Reading a nanobody interface on ketosteroid isomerase

A phenylalanine lies at the heart of this site on bacterial ketosteroid isomerase, in a largely helical surface that mixes hydrophobic and acidic residues. The binder is a nanobody with three binding loops, CDR1 to CDR3. All structures and binding effects here are computed estimates that would need experiments to confirm.

Target sequence: MTDATDVVRAHYGRMASGDVPGALATLSPDVEWVEAAGFPYAGTYHGPEAVVENVFARIGAEWDGFKVVPDVIVGDGDVVAALGWYSGTYKATGKAFEARYVHWFTVTGGRISRFEQVTDTSVIAAALS

Starting nanobody: QVQLVESGGGLVQAGGSLRLSCAASGIIVGYFLMAWYRQDPGKQRALVARIHVLDKTKYDDSVKGRFTISRDNAKNTVHLQMNSLKPEDTAVYYCNALALVFGDNYWGQGTQVTVSS

Here is the predicted structure of the unmutated complex.
């Protein structure tokens, strides 16, 4: 039985190495992916393709040096919380930001079935304009 | 250093076919959102076809059923099969690689496609 924190660590590690197909393989086909209200990509997205199109591709197009750096990962059963830092520079304004995040995961059947972002959206919004 | 090199363009009569190729170095095409864009004189580049890292595709309505985008991860290439070509398909076609979260947006030099009536 794969530990839920191992699945989440694999997701982060594959994203950090640029192995996006490998990172997407950690997601359930029916994953529910929630981007925080007030984040530029706010919404609920279903399935890995929607996550790529509505979140990953937009970050790649619009930000320079975007980083997602987890520093504490804790799990209890199927639930995982990751505390970390976002940083980056918004291309259109040239403004940099740094914001604390919590990512909340549910792992079902060895794959991430739910992701929810909690972050300081006011800090991020200040970079947009 | 990242390079995207297009080939396969040229002059073709209406109703004919061309196969565009994009050879990539410095990136792994399977890790990027790969696309073909076209540019008409005086206009912005417009999406023609896109292939997702999970092999889902998207096409401009004007080319659906006629054009097919594909990716060969082993050769690190992306292709655009252009069938049933029309004079209005005449444009410069560009290969594009868009990073997912980390990295940059890369463009090729373009390849001319000219469809004579």
């Amino acid at each position: 039985m794969t530990d839920a924190t191992d699945v989440v660590r694999a997701h982060y590690g594959r994203m950090a190495s640029g192995d996006v197909p490998g990172a997407l393989a950690t997601l359930s086909p029916d994953v529910e992916w929630v981007e925080a209200a007030g984040f530029p990509y706010a919404g609920t997205y279903h399935g890995p393709e929607a996550v790529v199109e509505n979140v990953f591709a937009r970050i790649g197009a619009e930000w320079d040096g975007f980083k997602v750096v987890p520093d504490v990962i804790v799990g209890d059963g199927d639930v995982v919380a990751a505390l970390g830092w976002y940083s980056g520079t918004y291309k259109a304004t040239g403004k940099a930001f740094e914001a604390r995040y919590v990512h909340w995961f549910t792992v079902t059947g060895g794959r991430i079935s739910r992701f929810e972002q909690v972050t300081d959206t006011s800090v991020i919004a200040a970079a947009l304009s | 250093q990242v390079q995207l090199v297009e080939s396969g363009g040229g002059l073709v009569q209406a109703g004919g076919s061309l196969r565009l190729s994009c050879a990539a170095s410095g990136i792994i095409v399977g890790y990027f959102l790969m696309a073909w864009y076209r540019q008409d004189p005086g206009k912005q580049r417009a999406l023609v076809a896109r292939i997702h890292v999970l092999d889902k595709t998207k096409y401009d309505d004007s080319v659906k059923g006629r054009f097919t985008i594909s990716r060969d991860n082993a050769k690190n290439t992306v292709h655009l099969q252009m069938n049933s070509l029309k004079p209005e398909d005449t444009a410069v076609y560009y290969c594009n690689a868009l990073a997912l979260v980390f990295g940059d947006n890369y463009w090729g030099q373009g390849t001319q496609v000219t469809v004579s009536s």

Numbering runs sequentially along each chain, without an antibody scheme. Every variant carries a nanobody substitution and is compared with the template, the best design so far.

Is the CDR2 variant R50Y predicted to bind less or more avidly than the starting design?

Result: More avidly, and it becomes the template. R50 forms a salt bridge with target E53, whereas tyrosine makes no consistent contact. Elsewhere, binder K56 moves from target E49 to E53, binder V53 and L98 gain target P21 and G60, and binder L100 loses target V52. The benefit may come from this resettling.

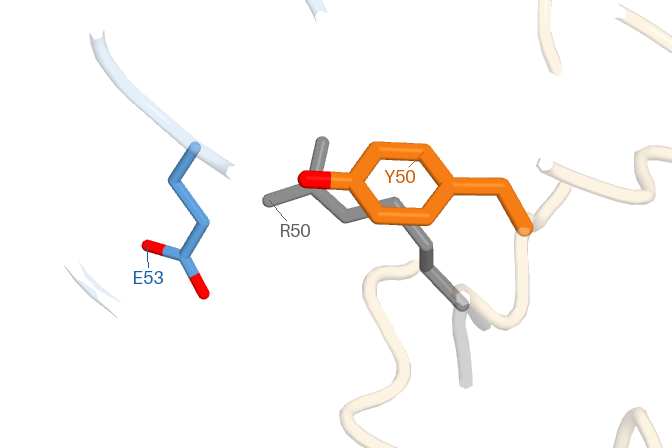
R50Y near target E53, with the old side chain gray, the new one orange and target residues blue. Only one of the repeated predictions is pictured each time, with dashes for its possible hydrogen bonds; some don't hold up in repeat predictions, and the text doesn't count them.

How would you categorise the predicted effect of L54I in CDR2: affinity-enhancing, affinity-reducing or neutral?

Result: Strongly affinity-reducing. L54 rests against target L24, P48 and E49, but with isoleucine the model finds no reliable docking. Branching closer to the backbone probably spoils the fit.

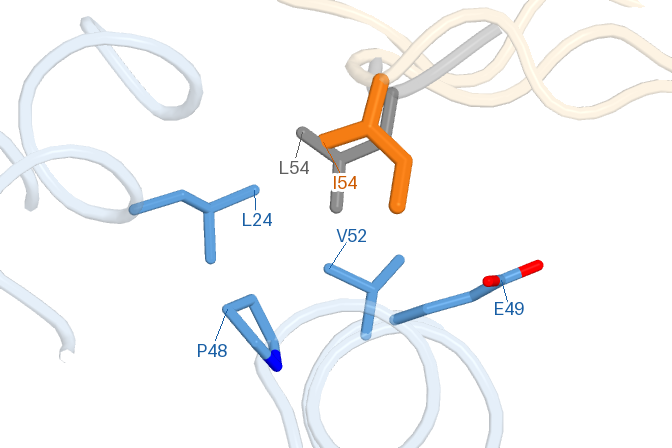
L54I beside target L24, P48, E49 and V52.

Is predicted binding lower or higher after V101L in CDR3?

Result: Far lower. V101 nestles against target M15 and F56, the central phenylalanine, and its backbone hydrogen-bonds to that of F56. Leucine leaves the placement uncertain, perhaps because its extra length pushes the backbones apart.

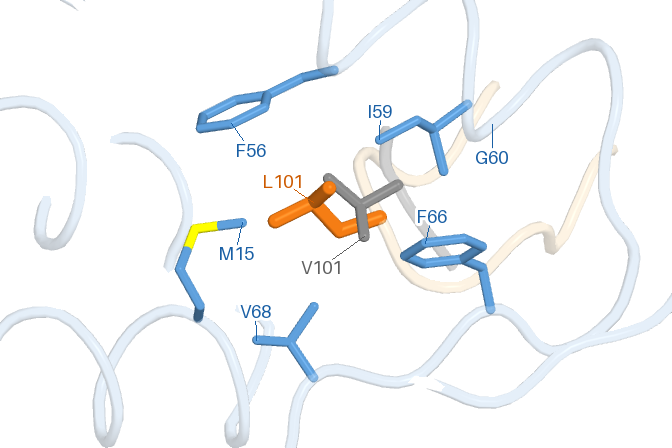
V101L among target M15, F56, I59 and F66.

Is there any predicted binding penalty from Y31I in CDR1?

Result: Yes, a large one. Y31 lies against target G18, D19 and P21, while the isoleucine variant has no dependable binding mode. A short, branched side chain may be unable to reach across this patch.

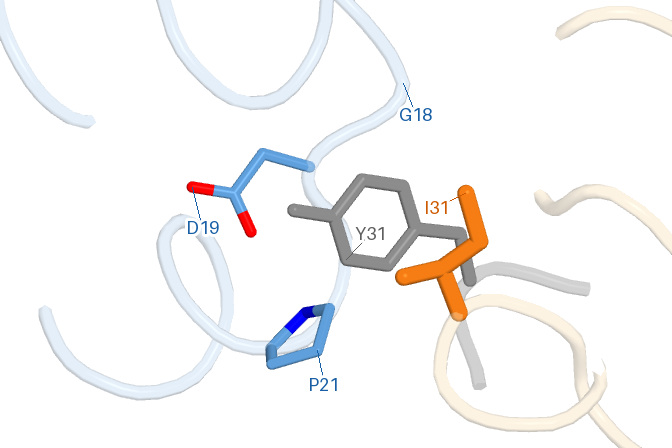
Y31I near target G18, D19 and P21.

Is Y31F expected to improve binding, or is it a liability?

Result: Neither; it is about neutral, and the template stands. Phenylalanine keeps tyrosine's contacts with target G18, D19 and P21, suggesting that the hydroxyl adds little. Elsewhere, CDR3 gains packing on target A16, V52 and F66 but loses a backbone hydrogen bond to G65.

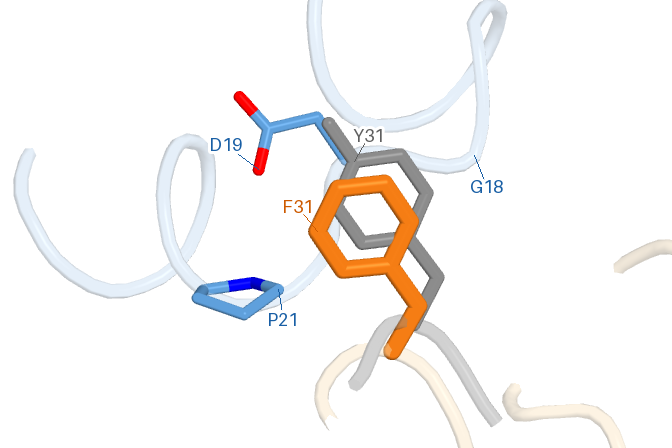
Y31F near target G18, D19 and P21.

Before L33F in CDR1 goes on an order sheet, is it predicted to hurt binding?

Result: Yes, badly. L33 only grazes target A57, and phenylalanine yields no convincing complex. A light contact need not mean spare room, and the ring may crowd the target or the nanobody's own loops.

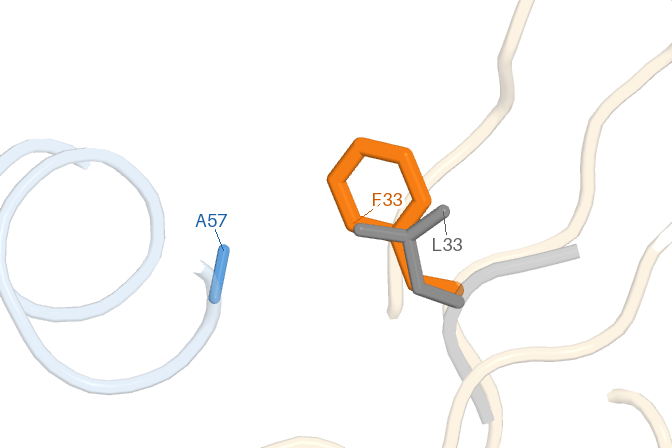
L33F near target A57.

Should we expect the CDR3 variant L98A to bind less or more avidly than the template?

Result: Much less avidly. L98 covers target G60 and A61, and with alanine the nanobody has no clear position. Such small target residues probably need a partner long enough to reach them.

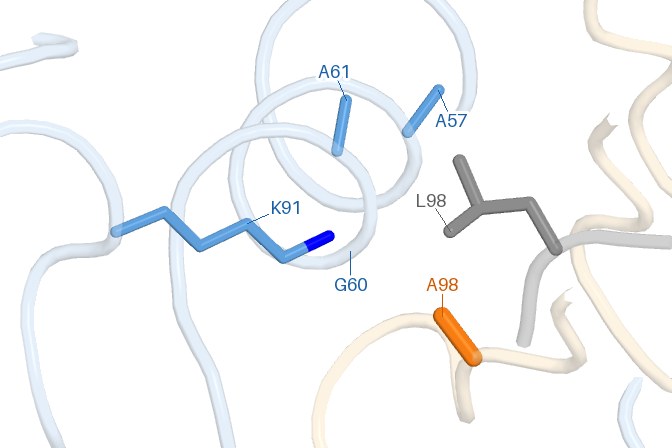
L98A with target A57, G60, A61 and K91.

Is G103T in CDR3 predicted to enhance affinity, reduce it or leave it alone?

Result: Reduce it sharply. G103 brushes target G60, W63, D64 and K91, and threonine gives no trustworthy arrangement. The loop may need glycine's small size or its unusual backbone freedom.

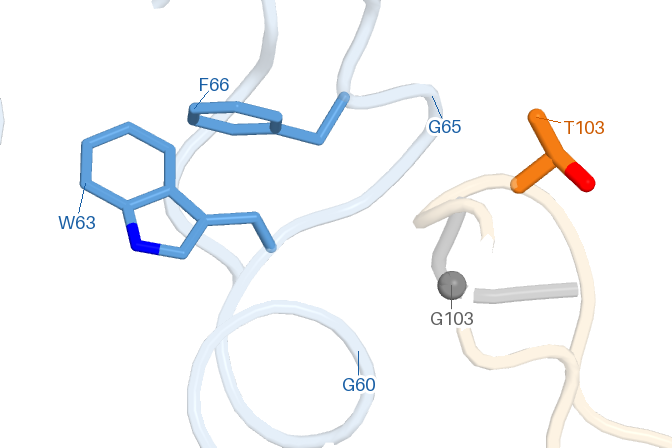
G103T laid onto the template's pose, near target G60, W63, G65 and F66.

Does modelled binding end up lower or higher after F102P in CDR3?

Result: Much lower. F102 touches target M15 and forms backbone hydrogen bonds with G65 and F66, while the proline variant cannot be placed with confidence. Proline lacks a backbone NH and stiffens the chain, which likely disrupts that pairing.

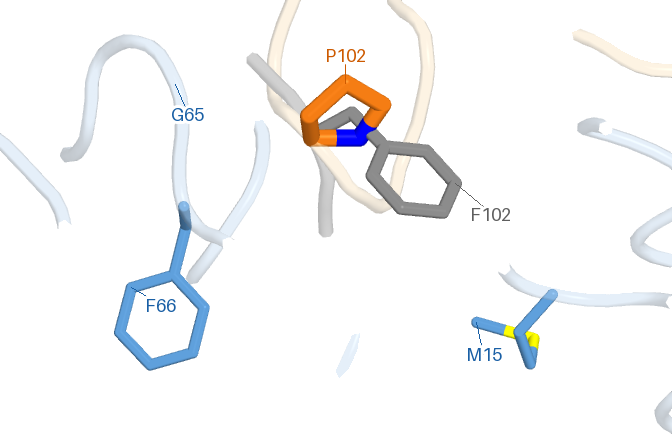
F102P beside target M15, G65 and F66.

Does F102R carry a predicted binding penalty?

Result: No, it brings a bonus and joins R50Y in the template. Arginine gives up the packing on target M15 and the backbone bond to F66 but keeps the one to G65. Binder K56 regains target E49, and binder V53 leaves target P21. These contacts do not readily explain the gain, though positive charge may suit this acidic target.

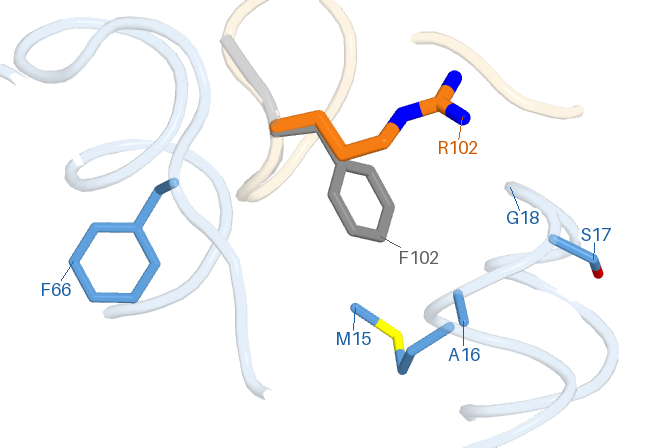
F102R with target M15, A16, S17, G18 and F66.

In the prediction, is Y31R an improvement or a liability?

Result: An improvement, and it is carried forward. Arginine keeps tyrosine's packing on target D19 and P21 while losing G18. Like the aromatic rings, it has reach and a flat end, which isoleucine lacks. Its charge may also complement D19, although no salt bridge is seen.

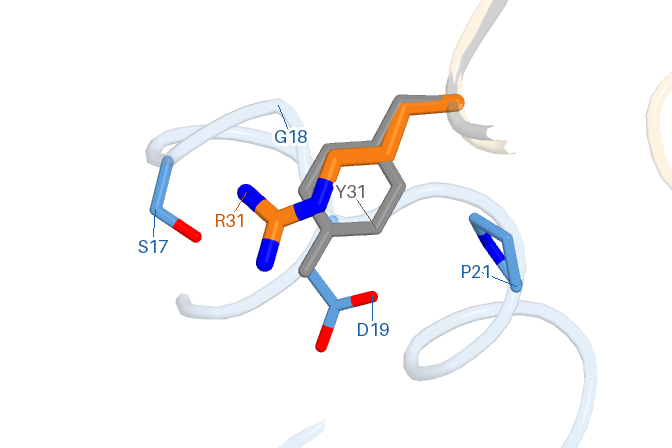
Y31R near target S17, G18, D19 and P21.

If you were about to order H52N in CDR2, should you expect binding to suffer?

Result: Yes, severely. Binder H52 leans on target V52, and asparagine leaves the docking unresolved. The smaller amide is probably a poor replacement for a ring against this hydrophobic side chain.

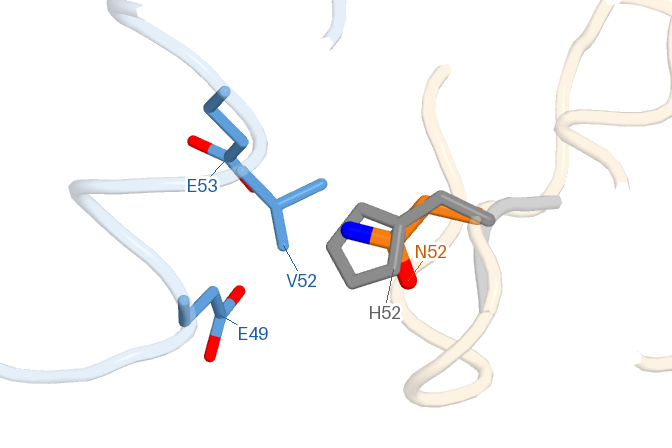
H52N laid onto the template's pose, near target E49, V52 and E53.

Is the CDR2 variant K56Q modelled as binding less or more avidly than the template?

Result: Far less avidly. Binder K56 lies along target E49, whereas glutamine produces no credible complex. Losing positive charge near target E49 and E53 is a plausible cause, although the lysine contact is packing rather than a salt bridge.

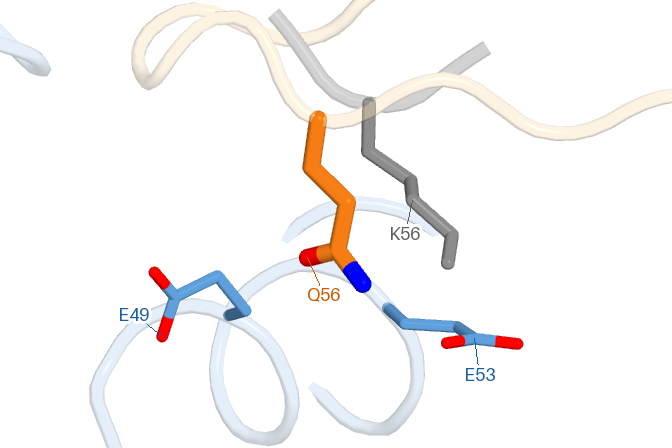
K56Q near target E49 and E53.

Which label fits the prediction for R102E: affinity-enhancing, affinity-reducing or neutral?

Result: Affinity-reducing, by a wide margin. In the current template, R102 hydrogen-bonds to the backbone of target A16 and pairs its own backbone with G65 and F66. Glutamate merely skims target F66 and K67. Since uncharged phenylalanine is tolerated here, the negative charge itself may be unwelcome.

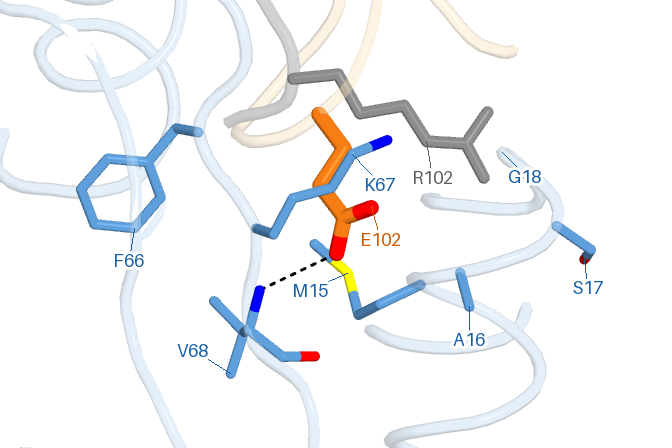
R102E with target M15, A16, F66 and K67.

Is computed binding lower or higher after L98I?

Result: Lower. Leucine contacts both target G60 and A61, but isoleucine keeps only G60. It costs less than alanine did in an earlier template, suggesting that bulk helps and leucine's shape fits best.

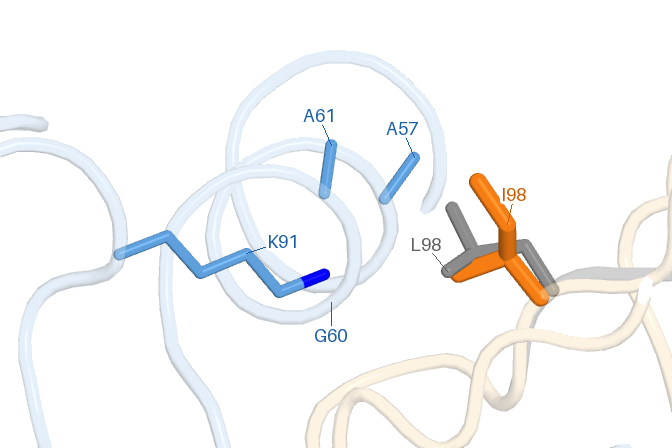
L98I with target A57, G60, A61 and K91.

Would you expect any binding penalty from K56S?

Result: Yes, a heavy one is predicted. Lysine's contact with target E49 gives way to a complex too uncertain to interpret. Serine, like glutamine, is shorter and uncharged, so either reach or charge could matter.

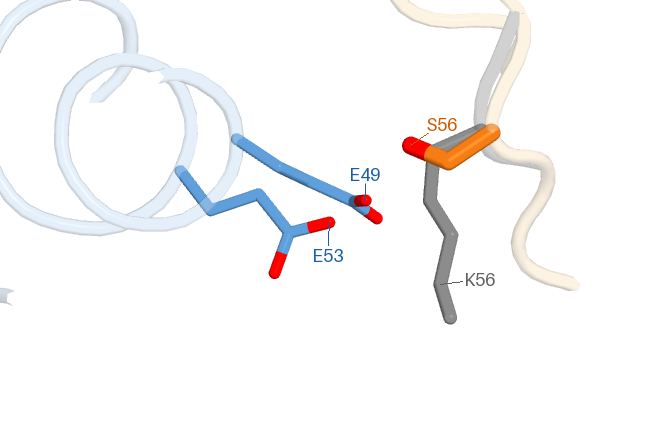
K56S laid onto the template's pose, near target E49 and E53.

The best design is Y31R/R50Y/F102R. It is predicted to bind far better than the starting nanobody, with a moderately confident interface.

Final nanobody: QVQLVESGGGLVQAGGSLRLSCAASGIIVGRFLMAWYRQDPGKQRALVAYIHVLDKTKYDDSVKGRFTISRDNAKNTVHLQMNSLKPEDTAVYYCNALALVRGDNYWGQGTQVTVSS

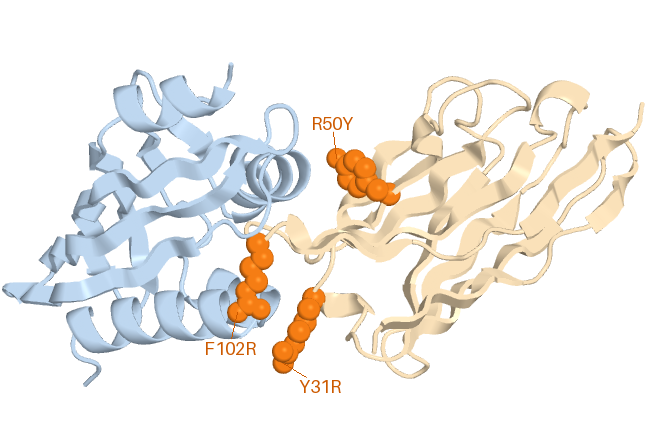
The whole final complex, with the target pale blue, the binder pale orange and the side chains that differ from the start as orange spheres.

For this target, the predictions favor a closely fitted hydrophobic core in CDR3. Binder L98 covers target G60 and A61, binder V101 meets target M15, F56, I59 and F66, and binder L100, never varied, sits against target V20, F56 and A57. Backbone hydrogen bonds accompany the packing, from binder V101 to target F56, R102 to G65 and F66, and G103 to K91. In CDR2, the predictions favor histidine at 52 against target V52 and leucine at 54 against target L24, P48 and E49.

Around that core, they favor long, positive side chains: arginine at 31 by target D19 and P21, lysine at 56 by target E49, and arginine at 102 by target A16. Position 50 is the exception, where tyrosine is preferred to a salt-bridging arginine.

They argue against isoleucine at 31, 54 or 98, added bulk at 33, 101 or 103, smaller side chains at 52, 56 or 98, and proline or glutamate at 102.